# Minibinder designs against an archaeal uridine phosphorylase

Target, uridine phosphorylase from Archaea: MTDDREYHIGIAPGEIPKLVLLPGDPDRARDIAMKFFDNPEEISKKREYWSFKGKWKGVPVAVCSTGIGCPSAAIAMEELVKVGCTTFLRVGTSGAISRSVNAGDLVIFSGSVRDDGTSRQYVPIQFPAVANPEMVMALTKAAQDSGAKYHVGIGHSKDAFYSEHPDYVADPEGTRRKWEMMRSSRVLATEMEAAALFVIGHLRGVKVGTICVVIGENVENEAKIEGKPPIDELISVALDAITSTKR

Starting minibinder: GRYRTFEDFLEENGGNPNLAYAHMFFYLRFATADYLDLDDDDEDPEEIREELNEAYEDLRRSRRRYLGR

Here is the predicted structure of the unmutated complex.
Amino acid sequence: MTDDREYHIGIAPGEIPKLVLLPGDPDRARDIAMKFFDNPEEISKKREYWSFKGKWKGVPVAVCSTGIGCPSAAIAMEELVKVGCTTFLRVGTSGAISRSVNAGDLVIFSGSVRDDGTSRQYVPIQFPAVANPEMVMALTKAAQDSGAKYHVGIGHSKDAFYSEHPDYVADPEGTRRKWEMMRSSRVLATEMEAAALFVIGHLRGVKVGTICVVIGENVENEAKIEGKPPIDELISVALDAITSTKR
Amino acid sequence: GRYRTFEDFLEENGGNPNLAYAHMFFYLRFATADYLDLDDDDEDPEEIREELNEAYEDLRRSRRRYLGR
Repeated sequence: MTDDREYHIGIAPGEIPKLVLLPGDPDRARDIAMKFFDNPEEISKKREYWSFKGKWKGVPVAVCSTGIGCPSAAIAMEELVKVGCTTFLRVGTSGAISRSVNAGDLVIFSGSVRDDGTSRQYVPIQFPAVANPEMVMALTKAAQDSGAKYHVGIGHSKDAFYSEHPDYVADPEGTRRKWEMMRSSRVLATEMEAAALFVIGHLRGVKVGTICVVIGENVENEAKIEGKPPIDELISVALDAITSTKR
Repeated sequence: GRYRTFEDFLEENGGNPNLAYAHMFFYLRFATADYLDLDDDDEDPEEIREELNEAYEDLRRSRRRYLGR
């Protein structure tokens, strides 16, 4: 039994449901389980990898935090695949790039620009980081059914959070041009894990999707933040989507 | 108010408007994350949202005034 445990996540085969939400923050993983799952149970708490299981509308589900960044998320993803998980939804926060995207909106990634180092060590840069099409359709339907404001399109994954602002890096003008290129190319939003998860999911033959709530101010759009806080909506949409996939 | 102003950031950064803008940008980014994570039982989210939107207007106005963008 203990010999079967994956080193970082501390989980053995058969201990975790096949449908897994992947937040970055360990506290968010606990909160998702305690607030949303029926009969929540802790599975493991090792390093940044906190995992819980329960049910959502009668369907076995799990949550496992990934920590921040593609290196940490890649470890969680590989070990979760090894213990039998087949279907993964990253649930996170993102910064707006497109002028059409406002804080509080949901963004469903069809793919992600690979501006991370981790996915480059798995496949050459020419390989796309794409979401599983069934997951994109399930997320879209769940978002439509919820009435949430949402967008479907290409996201962006990076390793340096603070590089979002050009004045934090050594070449501000080059960085400003990079972000303008992303914006003019209809990239929706930026976060720090999706590209690696998409690449690994493809290589391992498992289903991966990503949905984020947009944080970050709307200075480009002049729009105001409206309505109530959307984190509960993000999670319920993700749970409805992942449990609607093939049994 | 609840949130620091651009003039606060400008003063704290030696009058450098590029640094003030960069720091306030992330300050409000984190404040927005906190707002989006409020529970139904937490502080009145409408008041927080209104103050947050006012802070974003201050940032946008200051960007135009001090940086010409």

All structures and binding outcomes were predicted from modelled interfaces, not measured.

## Y21H, F25Y and L36Y

In binder helix 2, Tyr21 and Phe25 touched target His165, Phe25 also met target Glu217, and Leu36 lay against target Ile215 and Pro230. The mutant ranked better and became the working design.

His21 hydrogen-bonded to target His165, Tyr25 to target Glu164 and the Glu217 backbone, and Tyr36 to the target backbone at Gly104 and Val214. Rings that both pack and hydrogen-bond probably suited these partly polar sites, though no mutation was tested alone.

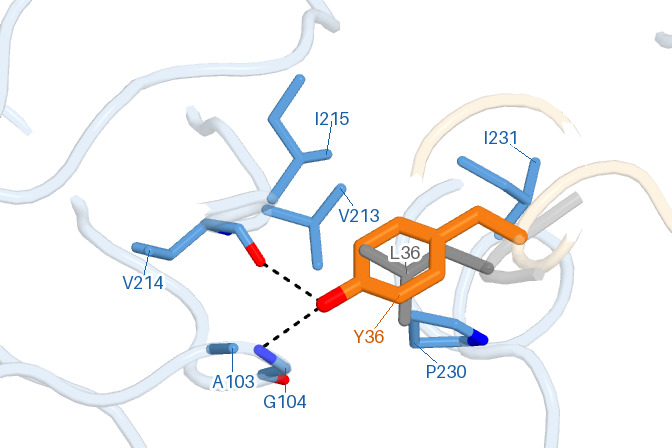
L36Y (old side chain gray, new orange) with target Gly104, Val214, Ile215 and Pro230 in blue. Each close-up shows one of several predicted models, with close polar atoms joined by dashes; only those that persist from model to model count as bonds in the text.

## Y25S, R29V and R49T

Binder Tyr25 and Arg29 both engaged target Glu164, the arginine through a salt bridge, while Arg49 in helix 3 touched target Ile225 and Glu226. These mutations were predicted to weaken binding.

Ser25 and Val29 hardly reached the target, although Thr49 still met its Ile225. Leaving Glu164 without these partners was a likely cost.

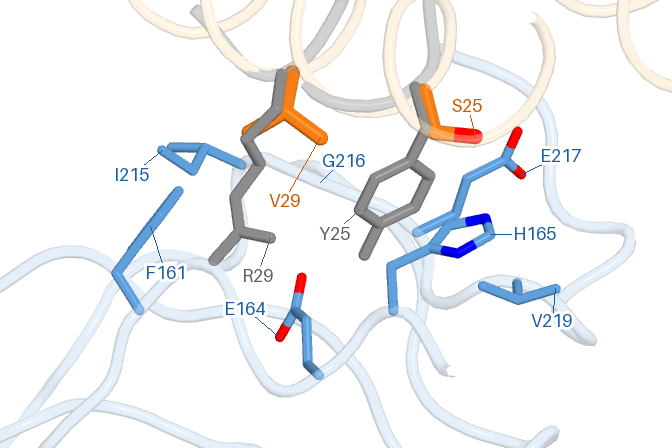
R29V and Y25S beside target Glu164, His165 and Glu217.

## A22T, Y36L and N53G

Binder Ala22 rested on target His165 and Tyr168, Tyr36 bonded to the target backbone, and Asn53 in helix 3 hydrogen-bonded to the backbone of target Ile225. The design ranked far worse.

Thr22 gained a hydrogen bond to His165, but Leu36 only packed and Gly53 lost contact. The missing backbone bonds may have been responsible, along with glycine's tendency to loosen helices.

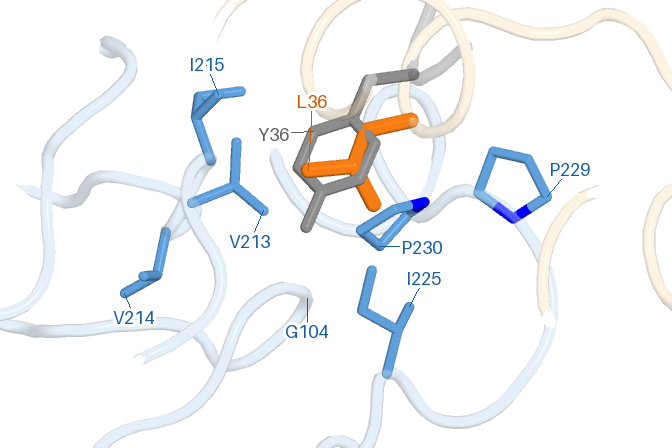
Y36L among target Gly104, Val214, Ile215 and Pro230.

## G1S and N18R

The binder's terminal Gly1 had no stable partner, and Asn18 in helix 2 touched target Asp167. Predicted to bind more tightly, this became the working design.

Ser1 stayed out of the interface, while Arg18 formed a salt bridge with Asp167. That pairing was the likelier source of the gain, despite the positive charge of target Arg176 nearby.

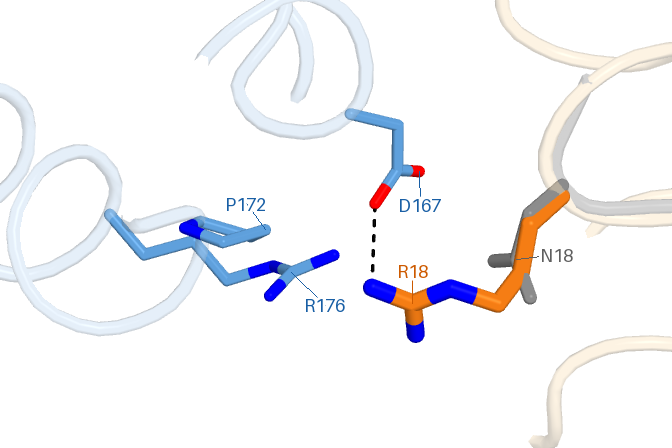
N18R near target Asp167 and Arg176.

## L38M and D40P

In the binder loop after helix 2, Leu38 grazed target Pro229 and Asp40 made no lasting contact. The pair was predicted to diminish binding.

Met38 packed against Pro229, Pro40 found no partner, and binder Arg63 lost its salt bridge to target Glu222. The local contacts did not explain the decline.

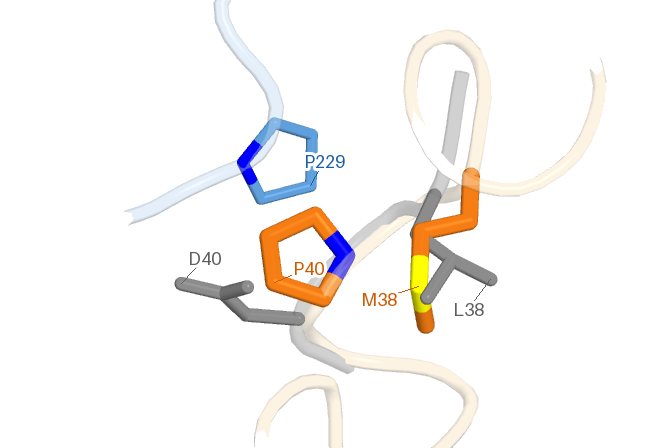
L38M and D40P with target Pro229.

## H21Y and A33W

Along binder helix 2, His21 hydrogen-bonded to target His165 and Ala33 brushed target Ile215. The result ranked worse than the working design.

Trp33 packed against target Phe161 and Ile215, but Tyr21 lacked the hydrogen bond, and binder Tyr25 lost its bond to target Glu217. Added bulk apparently did not repay the polar losses.

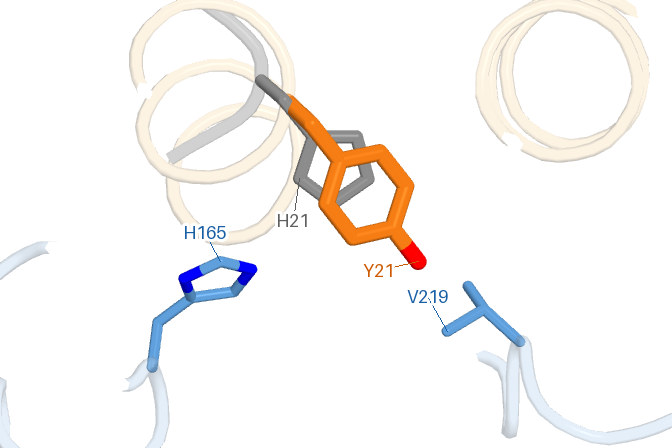
H21Y beside target His165 and Val219.

## L52I and N53F

Leu52 and Asn53 in binder helix 3 both touched target Ile225, with Asn53 also bonding to its backbone. Binding was predicted to weaken greatly.

Ile52 kept its packing, whereas Phe53 only skimmed target Lys224, and binder Tyr36 lost hold of target Val213 and Val214. As with glycine at position 53, the absence of an amide to pair with the backbone was a plausible cause.

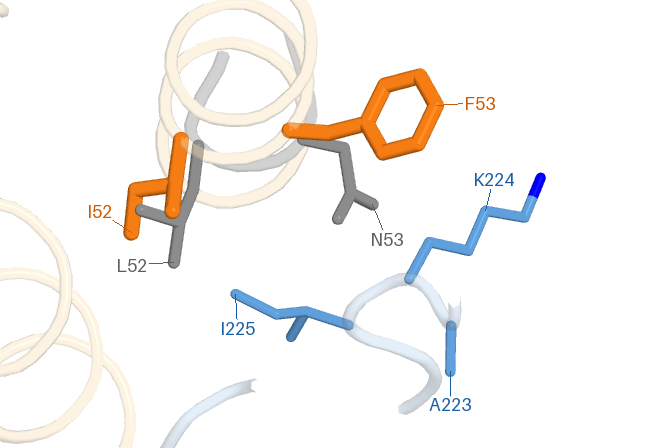
N53F and L52I against target Ala223, Lys224 and Ile225.

## F26M, Y36W and R60Y

Binder Phe26 sat among target Phe161, Tyr162, His165 and Tyr168. Tyr36 bonded to target Gly104 and Val214, and Arg60 in helix 3 paired with target Glu222. This design was predicted to bind more weakly.

Met26 lost His165, Trp36 packed broadly without the tyrosine's hydrogen bonds, and Tyr60 gave up the salt bridge. Any of these could have mattered.

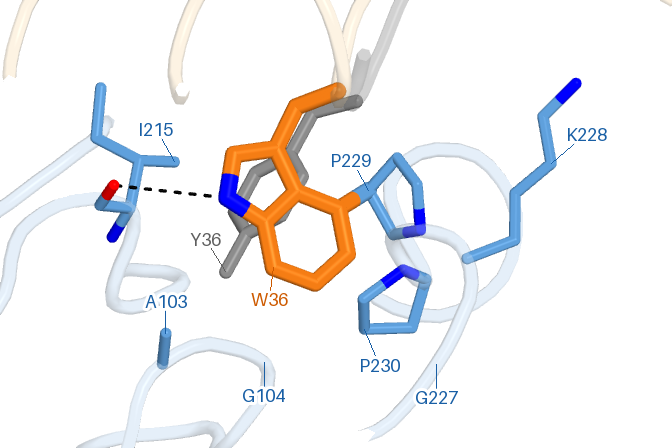
Y36W among target Gly104, Ile215, Pro229 and Pro230.

## R29F and Y35L

In binder helix 2, Arg29 paired with target Glu164, while Tyr35 lay against target Ile225 and Pro229 and hydrogen-bonded to the Gly227 backbone. The double mutant ranked far worse.

Phe29 packed against target Phe161, Ile215 and Gly216 but offered no charge, and Leu35 lost contact. Both sites seemed to need reach and a polar tip.

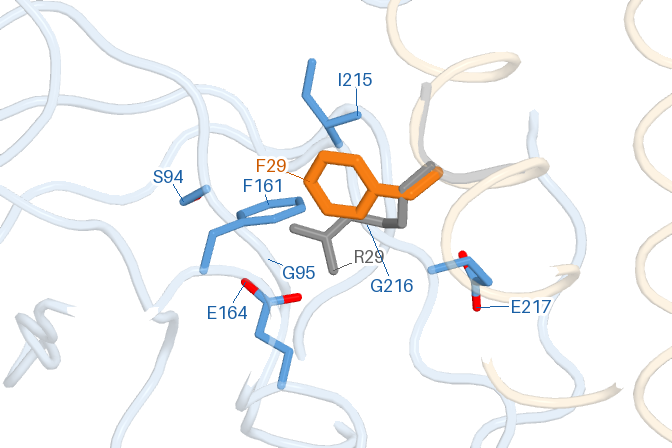
R29F near target Phe161, Glu164, Ile215 and Gly216.

## D40P and P45A

Neither Asp40 in the binder loop nor Pro45 in helix 3 consistently touched the target. The mutations were predicted to boost binding and were carried into the working design.

Pro40 now met target Lys228 and Asp232, Ala45 met target Pro229, and binder Asp41 formed a salt bridge with Lys228. Since D40P had ranked worse alongside L38M, its value probably depended on context: removing Pro45 may have let the loop settle against the target.

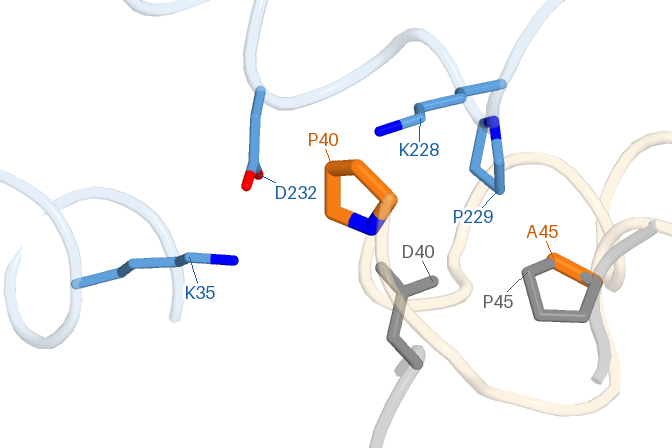
D40P and P45A near target Lys228, Pro229 and Asp232, with the old binder overlaid on the new pose.

## Y25T, Y35V and R63N

Binder Tyr25 bonded to target Glu164 and Glu217, and Tyr35 to target Gly227, while Arg63 in helix 3 brushed target Val219, Glu220 and Glu222. The replacements were predicted to diminish binding sharply.

Thr25 and Asn63 made only glancing contact, and Val35 none that lasted. Short, branched side chains probably could not span the gaps the tyrosines had filled, and they also suit helices poorly.

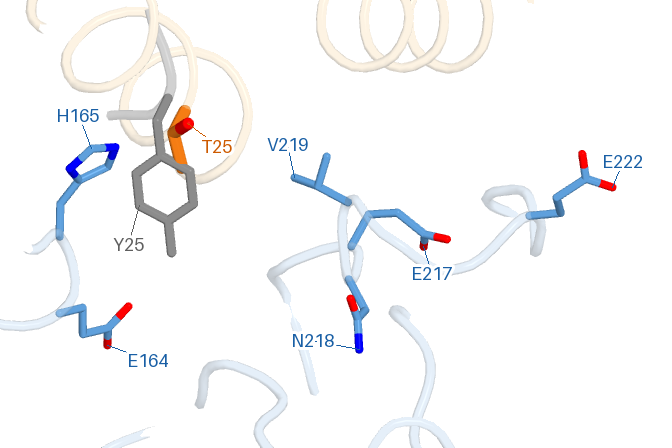
Y25T beside target Glu164, His165 and Glu217.

## R29D and Y35A

Binder Arg29 touched target Phe161 and Ile215 while pairing with Glu164, and Tyr35 held the target loop around Gly227. Compared with the working design, this one ranked far worse.

Asp29 scarcely touched the target, and Ala35 was disengaged. Replacing Glu164's partner with a like charge plausibly compounded the loss of the tyrosine.

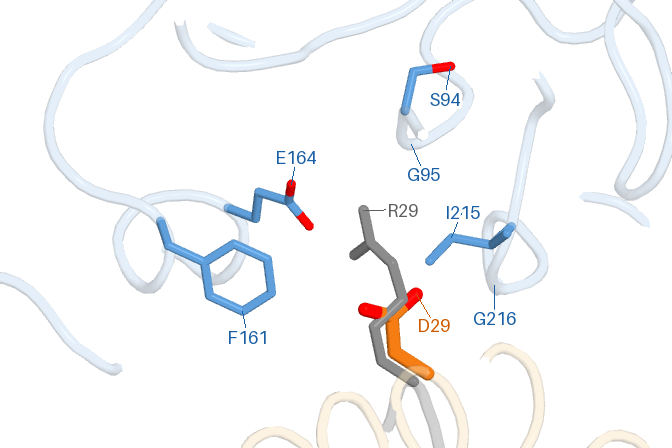
R29D near target Phe161, Glu164 and Ile215.

## F30M and P40Y

Phe30 in binder helix 2 packed with target Phe161 and Tyr162, and Pro40 with target Lys228 and Asp232. Weaker binding was predicted.

Met30 kept only Tyr162 and Tyr40 only Lys228, while binder Arg18 and Asp41 lost their salt bridges. Reduced aromatic packing or a looser loop could have accounted for the drop.

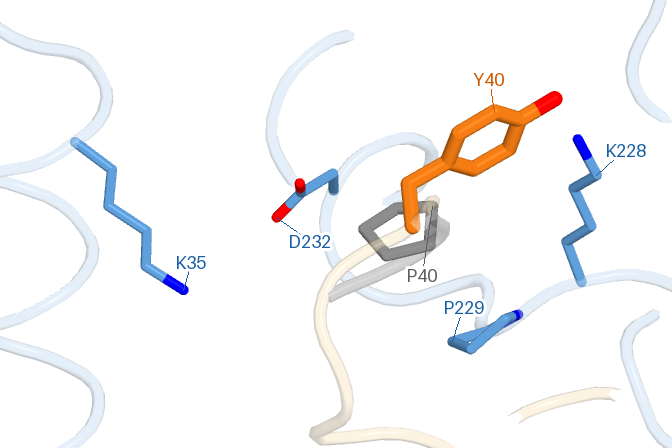
P40Y beside target Lys228, Pro229 and Asp232.

## Y35P and L59Y

Binder Tyr35 engaged target Ile225, Gly227 and Pro229, whereas Leu59 in helix 3 just reached target Glu222. The design was predicted to bind far more weakly.

Tyr59 met target Val219, but Pro35 had no stable contact and binder His21 lost target His165. Losing Tyr35 again looked the likeliest cause, perhaps worsened by proline in a helix.

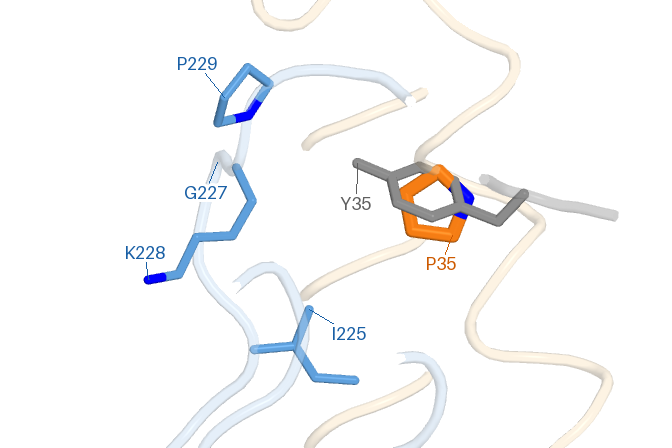
Y35P facing target Ile225, Gly227 and Pro229.

## H21Y and Y36L

Binder His21 hydrogen-bonded to target His165, and Tyr36 to the backbone of target Gly104 and Val214. Restoring both starting residues gave a design that ranked worse.

Tyr21 and Leu36 still packed but made none of those bonds, suggesting that the polar groups mattered at one or both positions.

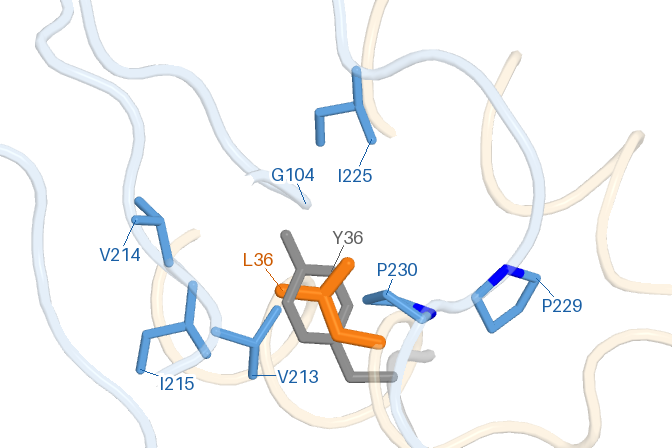
Y36L with target Gly104, Val213, Val214 and Ile215.

## Y21H, F25Y, L36Y, G1S, N18R, D40P and P45A together

The best design carried these mutations and ranked far better than the start, with a confidently predicted interface.

Its sequence: SRYRTFEDFLEENGGNPRLAHAHMYFYLRFATADYYDLDPDDEDAEEIREELNEAYEDLRRSRRRYLGR

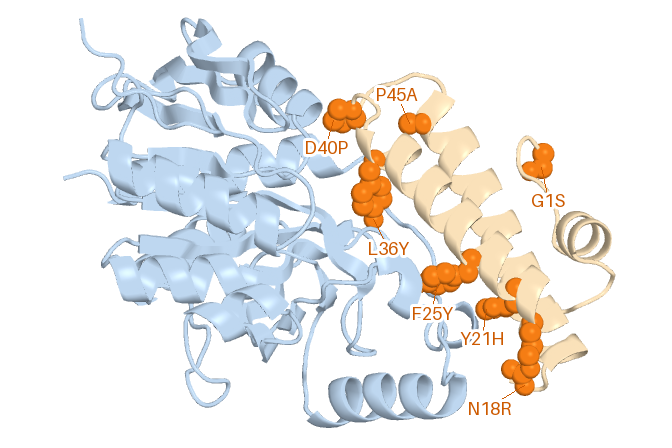
The whole final complex, with the target pale blue, the binder pale orange and the mutated side chains as orange spheres.

## What the predictions favored

The predictions favored side chains that packed while also making a polar contact, often to the target backbone. Because mutations always came in groups, individual roles remained inferences.

The strongest cases were binder Tyr35 and Asn53, which bonded to the target loop at Gly227 and Ile225 respectively: every design that replaced either ranked far worse. Tyr36 played a similar role at target Gly104 and Val214, which neither leucine nor tryptophan reproduced.

Along binder helix 2, the preferred set was Arg18 facing target Asp167, His21 facing target His165, and Tyr25 with positively charged Arg29 at target Glu164. Binder Phe26 and Phe30 supplied aromatic packing against target Phe161 and Tyr162. Near target Lys228 and Pro229, binder Pro40 was favored when accompanied by Ala45.

The predictions argued against shortening binder residues 25, 29 or 35, putting glycine or proline at the helical anchors, and trading a hydrogen bond or salt bridge for hydrophobic bulk.